Side-chain changes in a minibinder against a Streptomyces DNA-binding protein

The target is a DNA-binding protein from Streptomyces: MADDAYLLLLPDRHPLLGAAMAAVGPLDCAETPAVQGWLSAHGVQASSEQVRILPADAEVLIPEDAERLPVPLSEEEAVRVQQECAPASLTDMERQLLDFRDTTQGWEALVHRALKAGIPAPRIVQLTGLDPQEIGRLTRN

The starting minibinder is: DKIKFKYKSSLLLFLSQGLEAAKNGDEEYIEYFRKIVDMLDESQSYFKKLGYAIISLYKIRKAQ

The predicted pose of the binder on its target:
């Protein structure tokens, strides 16, 4: 039986990761002695904001000091967890990156290095969201 | 070895954490983020490129 997710207990000083266990709806694993014992051992309830659930493929994101317990999920439960863990769509992520670029003063130097390394200008536009006319201004012809 | 996220939502979560670290000047997390980006499987190359874009913008901003 492969583990599908991790329950996490996040230290107070860490940003929230994953979804609140209580926010994803019913989980069969929540009624097991393993999960109940783990919650009791840490003095928390399933309703605690510090008790999170995260898909197992995101294990690399878990802080070293976070307590974790691998748990199985049904297919339906896994979909709910994925939906609750998603902080933004791809479009929203790309928009946030463009906003970050706009506040970064050295973007012209970055673009020059990318052009010199052979990255095509249309690709640079796609990755950075810069105005094609601005990229054309930086290109030697 | 290589890292491959099974779900697109996990990739987006990863990138959003890197971007927040870059905005906050969290150099320790950016170094960790870079190591994970380096290990991303080439089947997820678009997201790998987004990760490098985040790192590059952080470095430019920090140097100023």
């Amino acid at each position: 039986m492969a583990d599908d997710a991790y329950l996490l207990l996040l230290p107070d000083r860490h940003p929230l990761l994953g979804a609140a266990m209580a926010a994803v709806g019913p989980l069969d694993c929540a009624e097991t002695p393993a999960v109940q014992g783990w919650l009791s051992a840490h003095g928390v309830q399933a309703s605690s904001e510090q008790v999170r659930i995260l898909p197992a493929d995101a294990e690399v994101l878990i802080p070293e000091d976070a307590e974790r317990l691998p748990v199985p999920l049904s297919e339906e439960e896994a979909v709910r967890v994925q939906q609750e863990c998603a902080p933004a769509s791809l479009t929203d992520m790309e928009r946030q990156l463009l906003d970050f670029r706009d506040t970064t003063q050295g973007w012209e130097a970055l673009v020059h290095r990318a052009l010199k390394a052979g990255i095509p200008a249309p690709r640079i536009v796609q990755l950075t969201g810069l105005d094609p006319q601005e990229i054309g201004r930086l290109t030697r012809n | 070895d290589k890292i491959k996220f099974k779900y697109k939502s996990s990739l987006l979560l990863f990138l959003s954490q890197g971007l927040e670290a870059a905005k906050n000047g969290d150099e320790e997390y950016i170094e960790y983020f870079r190591k994970i980006v380096d290990m991303l499987d080439e089947s997820q190359s678009y997201f790998k490129k987004l990760g490098y874009a985040i790192i590059s913008l952080y470095k430019i901003r920090k140097a100023q």

Every effect described here rests on how a model rates a predicted interface, so structures and outcomes alike are computed, not measured.

Round 1 changes the binder from L to M at position 12, Q to W at 17 and I to H at 54. L12 rests against target S89 and L90, Q17 grazes target L17 and L61, and I54 grazes target L97. The result is a predicted loss, so the starting design remains the reference. All three replacements find partners, W17 at target P15 and L17, but binder Y7 leaves target P55. The contacts do not single out a cause.

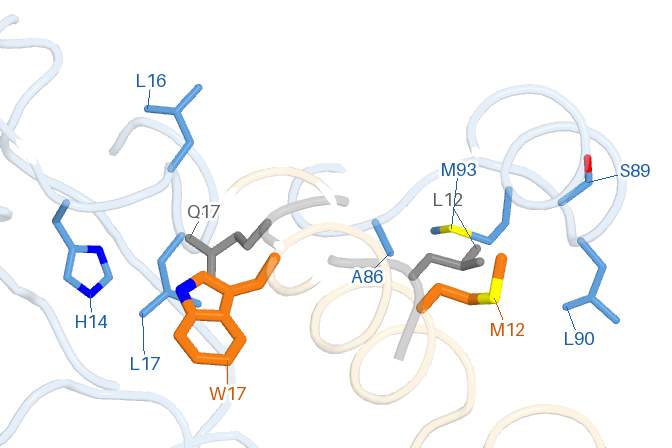
L to M at position 12 and Q to W at 17 near target L17, L90 and M93, with old side chains gray, new ones orange and target residues blue. Here and below, any dashes link polar atoms that lie close in one sampled model; the text follows the consensus of the predictions, so the two can differ.

Round 2 tries L to Y at position 13 and L to R at 19. L13 touches target L61, while L19 lies across target M93, Q96, L97 and F100. The pair is predicted to impair binding severely and is dropped. The binder cannot be placed reliably; a charge in that largely nonpolar patch, or extra bulk at 13, could be responsible.

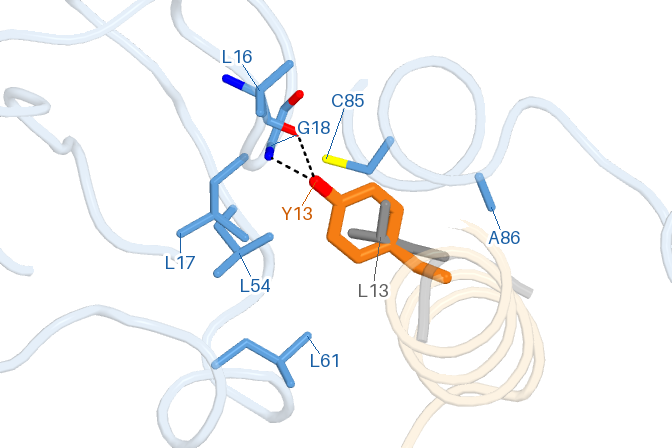
L to Y at position 13, among target L17, L54, L61 and C85.

Round 3 makes A to F at position 22, beside target F100, and Q to E at 64, which hydrogen bonds to the backbone of target Q105. Predicted binding hardly moves, and the reference stands. F22 still meets target F100, and E64 bonds to the backbone of target G106 instead, apparently an even exchange.

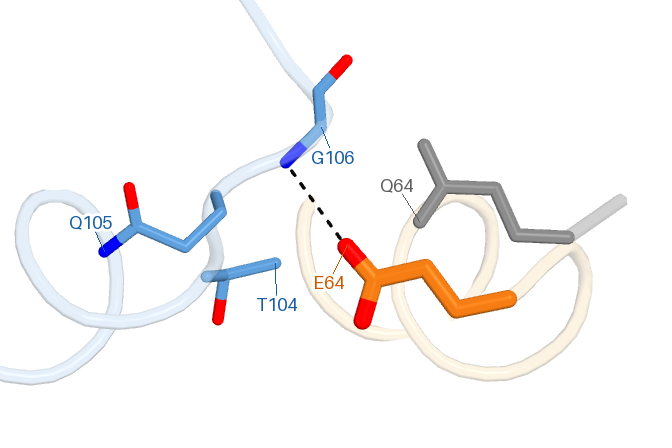
Q to E at position 64, beside target T104, Q105 and G106.

Round 4 changes only S to E at position 10, where the serine hydrogen bonds to target D57. This is expected to be a far weaker binder and is discarded. No dependable bound arrangement emerges. Probably glutamate both removes the hydroxyl donor and brings a repelling charge to the aspartate.

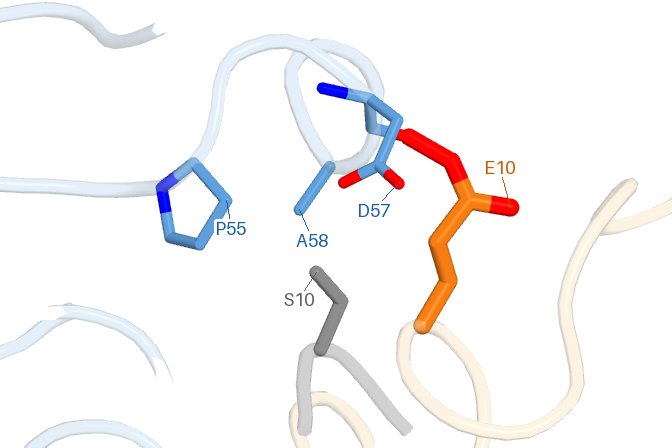
S to E at position 10, with target P55, D57 and A58.

Round 5 makes S to Q at position 16, where serine only just reaches target P87 and M93. The change is predicted to improve binding and enters the reference. Q16 lies against target P87 and hydrogen bonds to target Q96, suggesting that the longer side chain spans a gap. Binder L12 also gains contact with target M93.

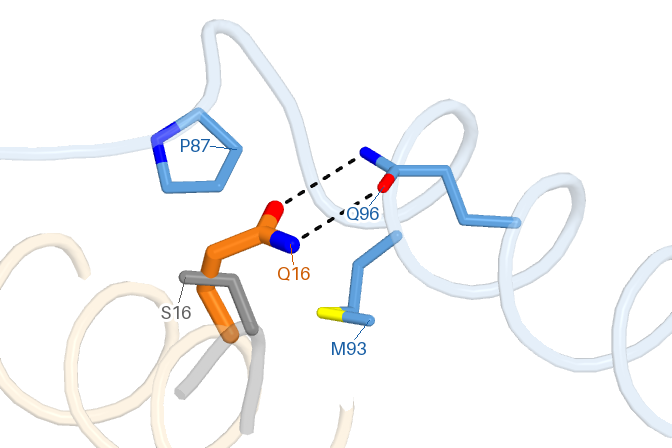
S to Q at position 16, with target P87, M93 and Q96.

Round 6 combines S to P at position 10, A to I at 22 and Y to E at 32. S10 bonds to target D57, A22 touches target F100, and Y32 bonds to the backbone of target V60. A large predicted loss rules the set out. The binder's placement is uncertain, but neither proline nor glutamate can donate the original hydrogen bonds, which may be the cause.

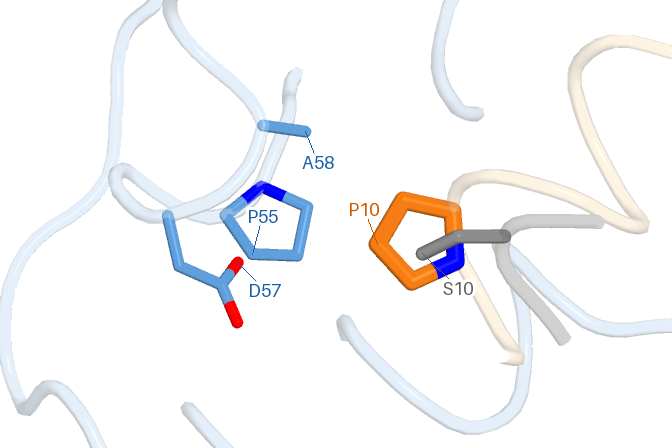
S to P at position 10, near target P55, D57 and A58.

Round 7 tries S to K at position 56, which touches target T128 and bonds to its backbone. Predicted binding is about the same, so serine stays. Lysine finds no lasting partner, which suggests that the serine's bond contributes little.

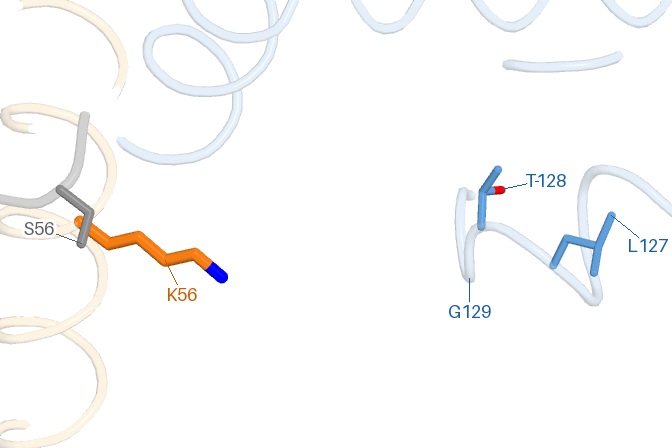
S to K at position 56, beside target L127, T128 and G129.

Round 8 changes Y to S at position 7, K to E at 8 and Y to H at 32. Y7 contacts target P55, D57 and Q82, K8 leans on target L90, and Y32 bonds to target V60. Together they are predicted to diminish binding, and none is kept. All three new residues merely brush the target, and binder K6 loses its backbone bond to target D57. Loosening of the binder's opening loop is a plausible reason.

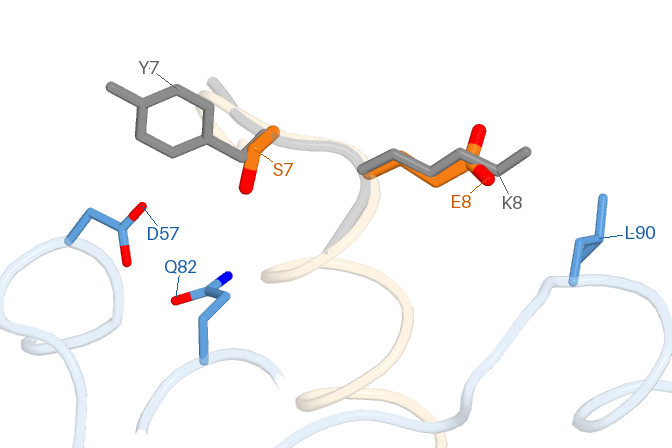
Y to S at position 7 and K to E at 8 near target D57, Q82 and L90, with the old binder laid onto the new pose.

Round 9 pairs Q to N at position 17 with F to Y at 47. Q17 skims target L16 and L17, and F47 sits against target L90. The variant is expected to be a weaker binder and is set aside. N17 makes only glancing contacts, Y47 eases away from target L90, and binder L50 loses target L97, so looser packing may account for it.

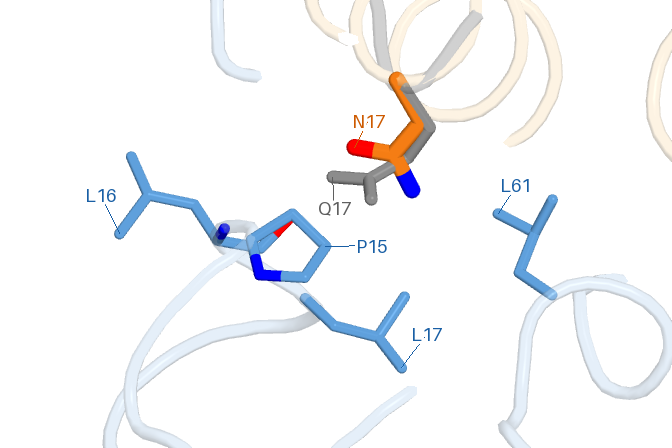
Q to N at position 17, near target P15, L16, L17 and L61.

Round 10 makes L to I at position 12 and A to F at 53. L12 contacts target S89, L90 and M93, whereas A53 scarcely reaches target L97, T128 and G129. This brings a predicted gain and a new reference. I12 retains only target L90, but F53 spreads over target L97, R101 and T128. The ring probably fills space that alanine leaves empty, though neither change is tested alone.

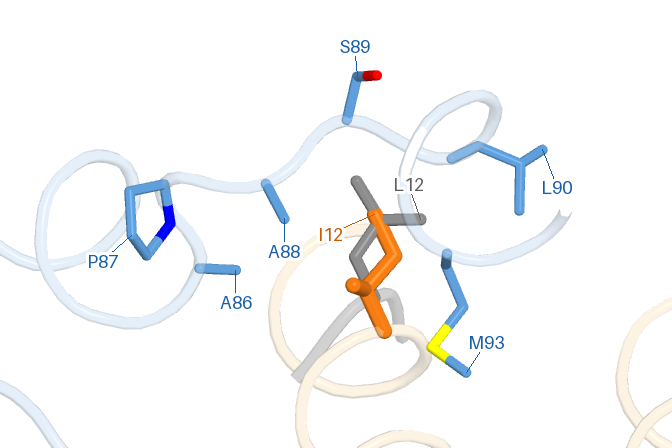
L to I at position 12, with target A86, S89, L90 and M93.

Round 11 tries Y to S at position 7, S to H at 10 and F to E at 53. Y7 and S10 both engage target D57, and F53 covers target L97, R101 and T128. The predicted loss is large, and the reference holds. With no trustworthy placement, one can only suspect that disturbing two separate patches costs too much.

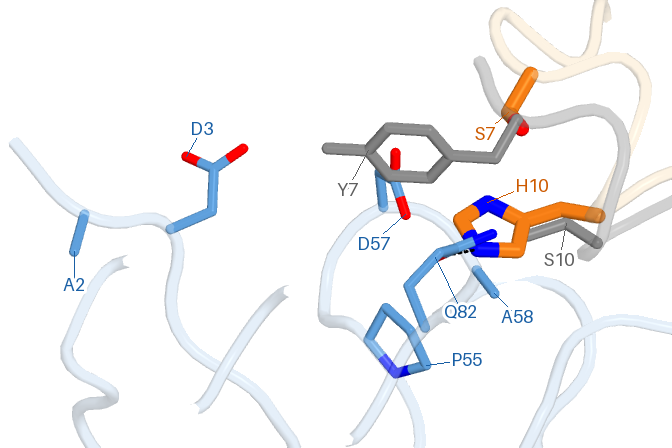
S to H at position 10 and Y to S at 7, near target P55, D57 and Q82.

Round 12 changes F to E at position 5, which lies on target A58 and V60, and F to H at 14, which lies on target L61. The pair is predicted to diminish binding sharply and is dropped. The complex is again poorly defined; polar replacements presumably suit this hydrophobic stretch badly.

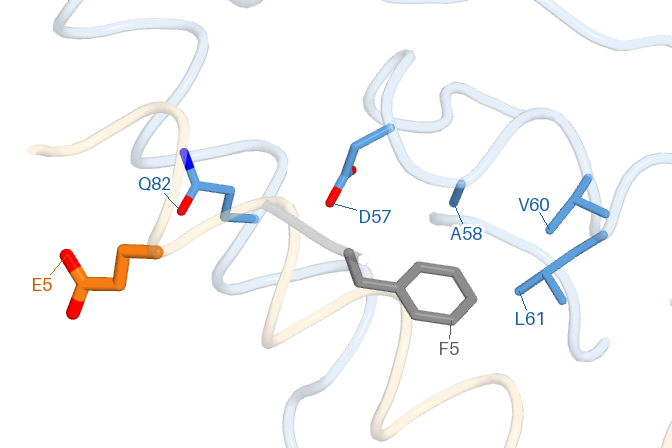
F to E at position 5 near target A58, V60 and L61, with the variant laid onto the earlier design's pose.

Round 13 combines S to A at position 9, L to F at 15 and R to Q at 61. S9 grazes target Q82 and A86, L15 touches target M93, and R61 rests on target F100 while bonding to target T103 and T104. A much weaker binder is expected, so nothing carries forward. A9 meets target Q82 and F15 keeps target M93, but Q61 holds only target F100. The missing hydrogen bonds may matter, as may crowding by F15, since binder L19 loses target M93.

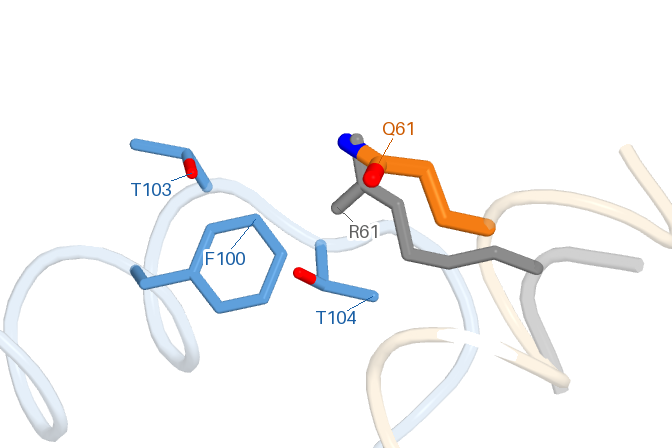
R to Q at position 61, with target F100, T103 and T104.

Round 14 makes Q to N at position 17, Y to H at 32 and F to Y at 47. Q17 skims target L17 and L61, Y32 bonds to the backbone of target V60, and F47 touches target L90. The set is predicted to boost binding and becomes the reference. N17 reaches target P15, H32 and Y47 preserve the old contacts, and binder I3, F5 and Y29 gain interactions around target V60 and L61. Each change appeared in a losing combination in round 8 or 9, so their value seems to depend on the surrounding sequence.

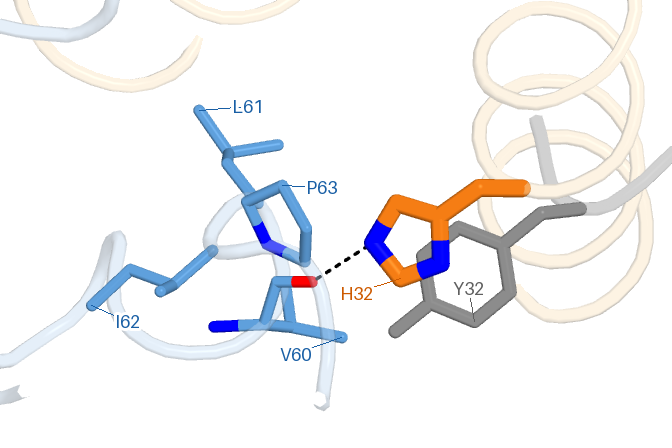
Y to H at position 32, beside target V60, L61, I62 and P63.

Round 15 pairs S to E at position 10, the partner of target D57, with K to E at 49, which touches target Q126. This is predicted to impair binding and is not kept. E49 forms a salt bridge with target R123, but E10 sits near the like charge of target D57, and binder K6 loses its bond there. That disruption probably outweighs the bridge.

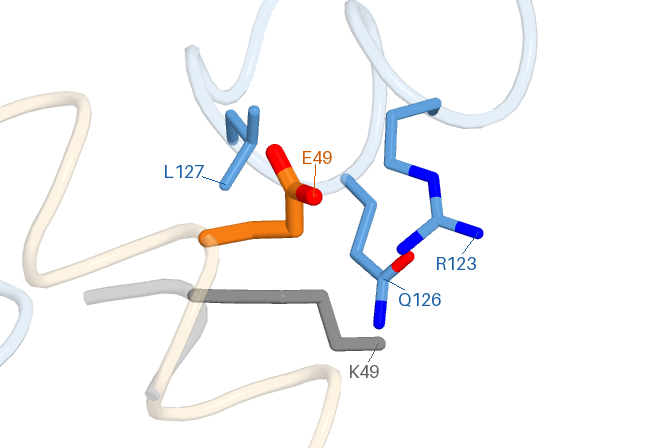
K to E at position 49, with target R123, Q126 and L127.

Round 16 couples S to E at position 10 with M to N at 39. S10 bonds to target D57, while M39 has no consistent target partner. The outcome is a large predicted loss, leaving the reference unchanged. E10 again faces target D57 and likely repels it. N39 also lacks a partner, so any effect it has may come through the binder's own fold.

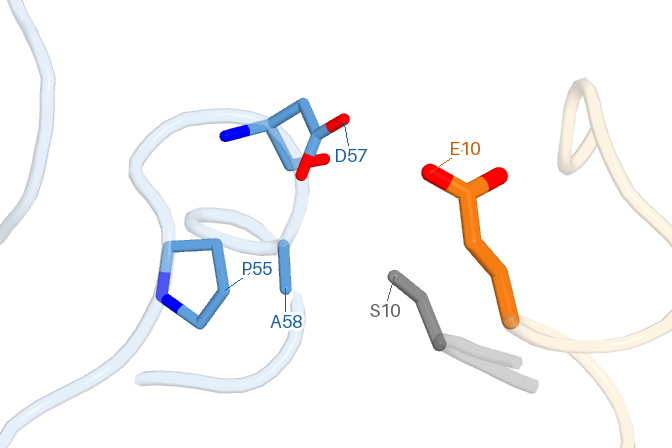
S to E at position 10, alongside target P55, D57 and A58.

Round 17 changes F to L at position 14, against target L61, and K to E at 49, against target Q126. Binding is predicted to stay roughly level, and neither is adopted. L14 maintains the contact, so an aromatic ring seems unnecessary there. E49 makes no persistent contact, which casts doubt on its earlier salt bridge.

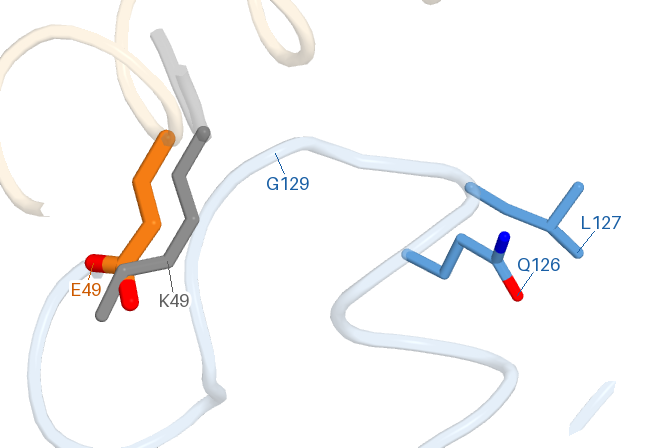
K to E at position 49, near target Q126, L127 and G129.

Round 18 applies S to E at position 10 alone to the current reference, replacing the hydroxyl that bonds to target D57. The variant is expected to be a far weaker binder and is rejected. E10 lies close to the aspartate, and binder I3, F5 and K6 all lose contacts. New bonds elsewhere, including binder D26 to target H14, apparently cannot offset the repulsion.

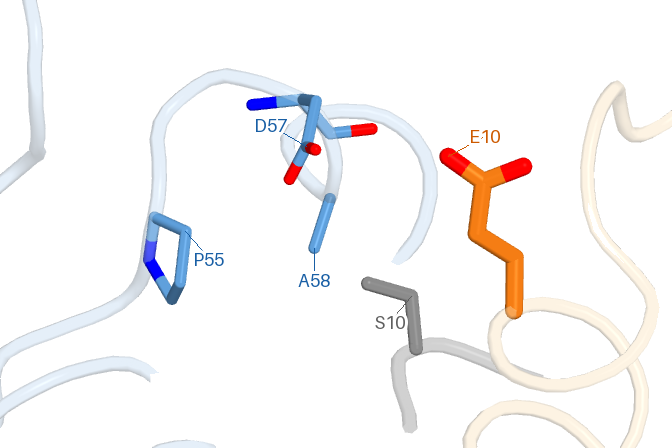
S to E at position 10, shown with target P55, D57 and A58.

Round 19 tries I to A at position 12, which touches target A86 and L90, and L to W at 50, which touches target L97. A predicted loss leaves the reference in place. W50 spreads over target E94, L97 and L98, while A12 keeps only target L90 and binder F5 loses target A58. Either thinner packing at 12 or excess bulk at 50 could explain it.

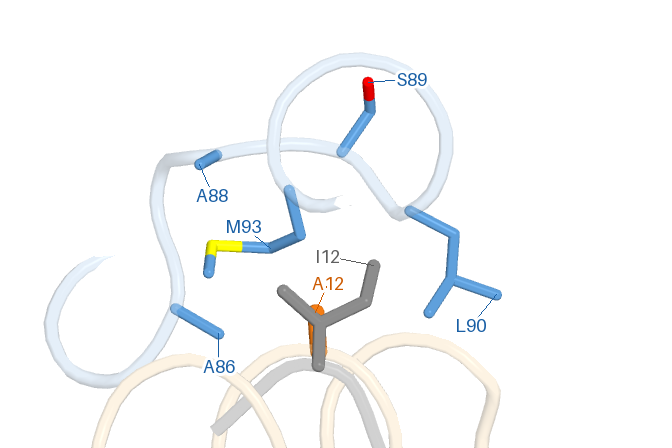
I to A at position 12, among target A86, S89, L90 and M93.

The best design is the reference from round 14, expected to be a far stronger binder than the start. It carries I12, Q16, N17, H32, Y47 and F53, and its sequence is: DKIKFKYKSSLILFLQNGLEAAKNGDEEYIEHFRKIVDMLDESQSYYKKLGYFIISLYKIRKAQ

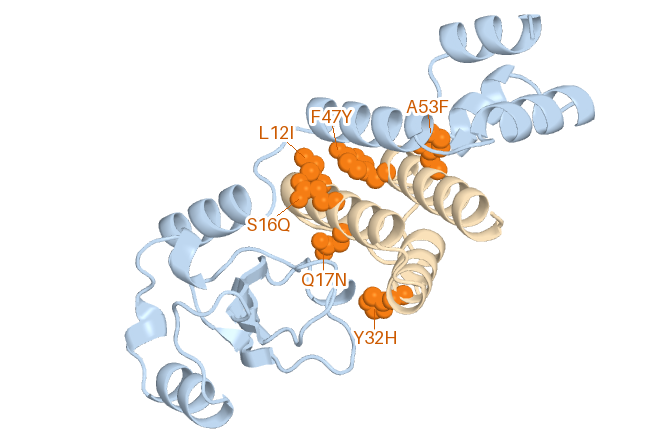
The whole final complex, with the target pale blue, the binder pale orange and side chains that differ from the start as orange spheres.

The predictions favor, most clearly, serine at binder position 10, a small hydrogen bond donor for target D57. Glutamate is disfavored there even alone, and proline and histidine appear only in losing combinations. Nearby, they favor keeping binder F5 and Y7 in a loop whose backbone also bonds to target D57. Target V60 and L61 are best met by nonpolar side chains at binder positions 5, 13, 14 and 36, with a donor at 32 for the target backbone.

Along the target surface from L90 to T104, the favored binder has medium-sized hydrophobic residues at 12, 15, 19 and 50, glutamine at 16, phenylalanine at 53 and arginine at 61. Of these, only Q16 is tested in isolation, and in the final model it rests on target M93 without its earlier hydrogen bond. Binder N17, H32 and Y47 are supported only as a set, while positions 49, 56 and 64 look tolerant. The predictions argue against negative charge beside target D57, charged residues on the hydrophobic patches, and changes that add contacts elsewhere while loosening the binder's opening loop.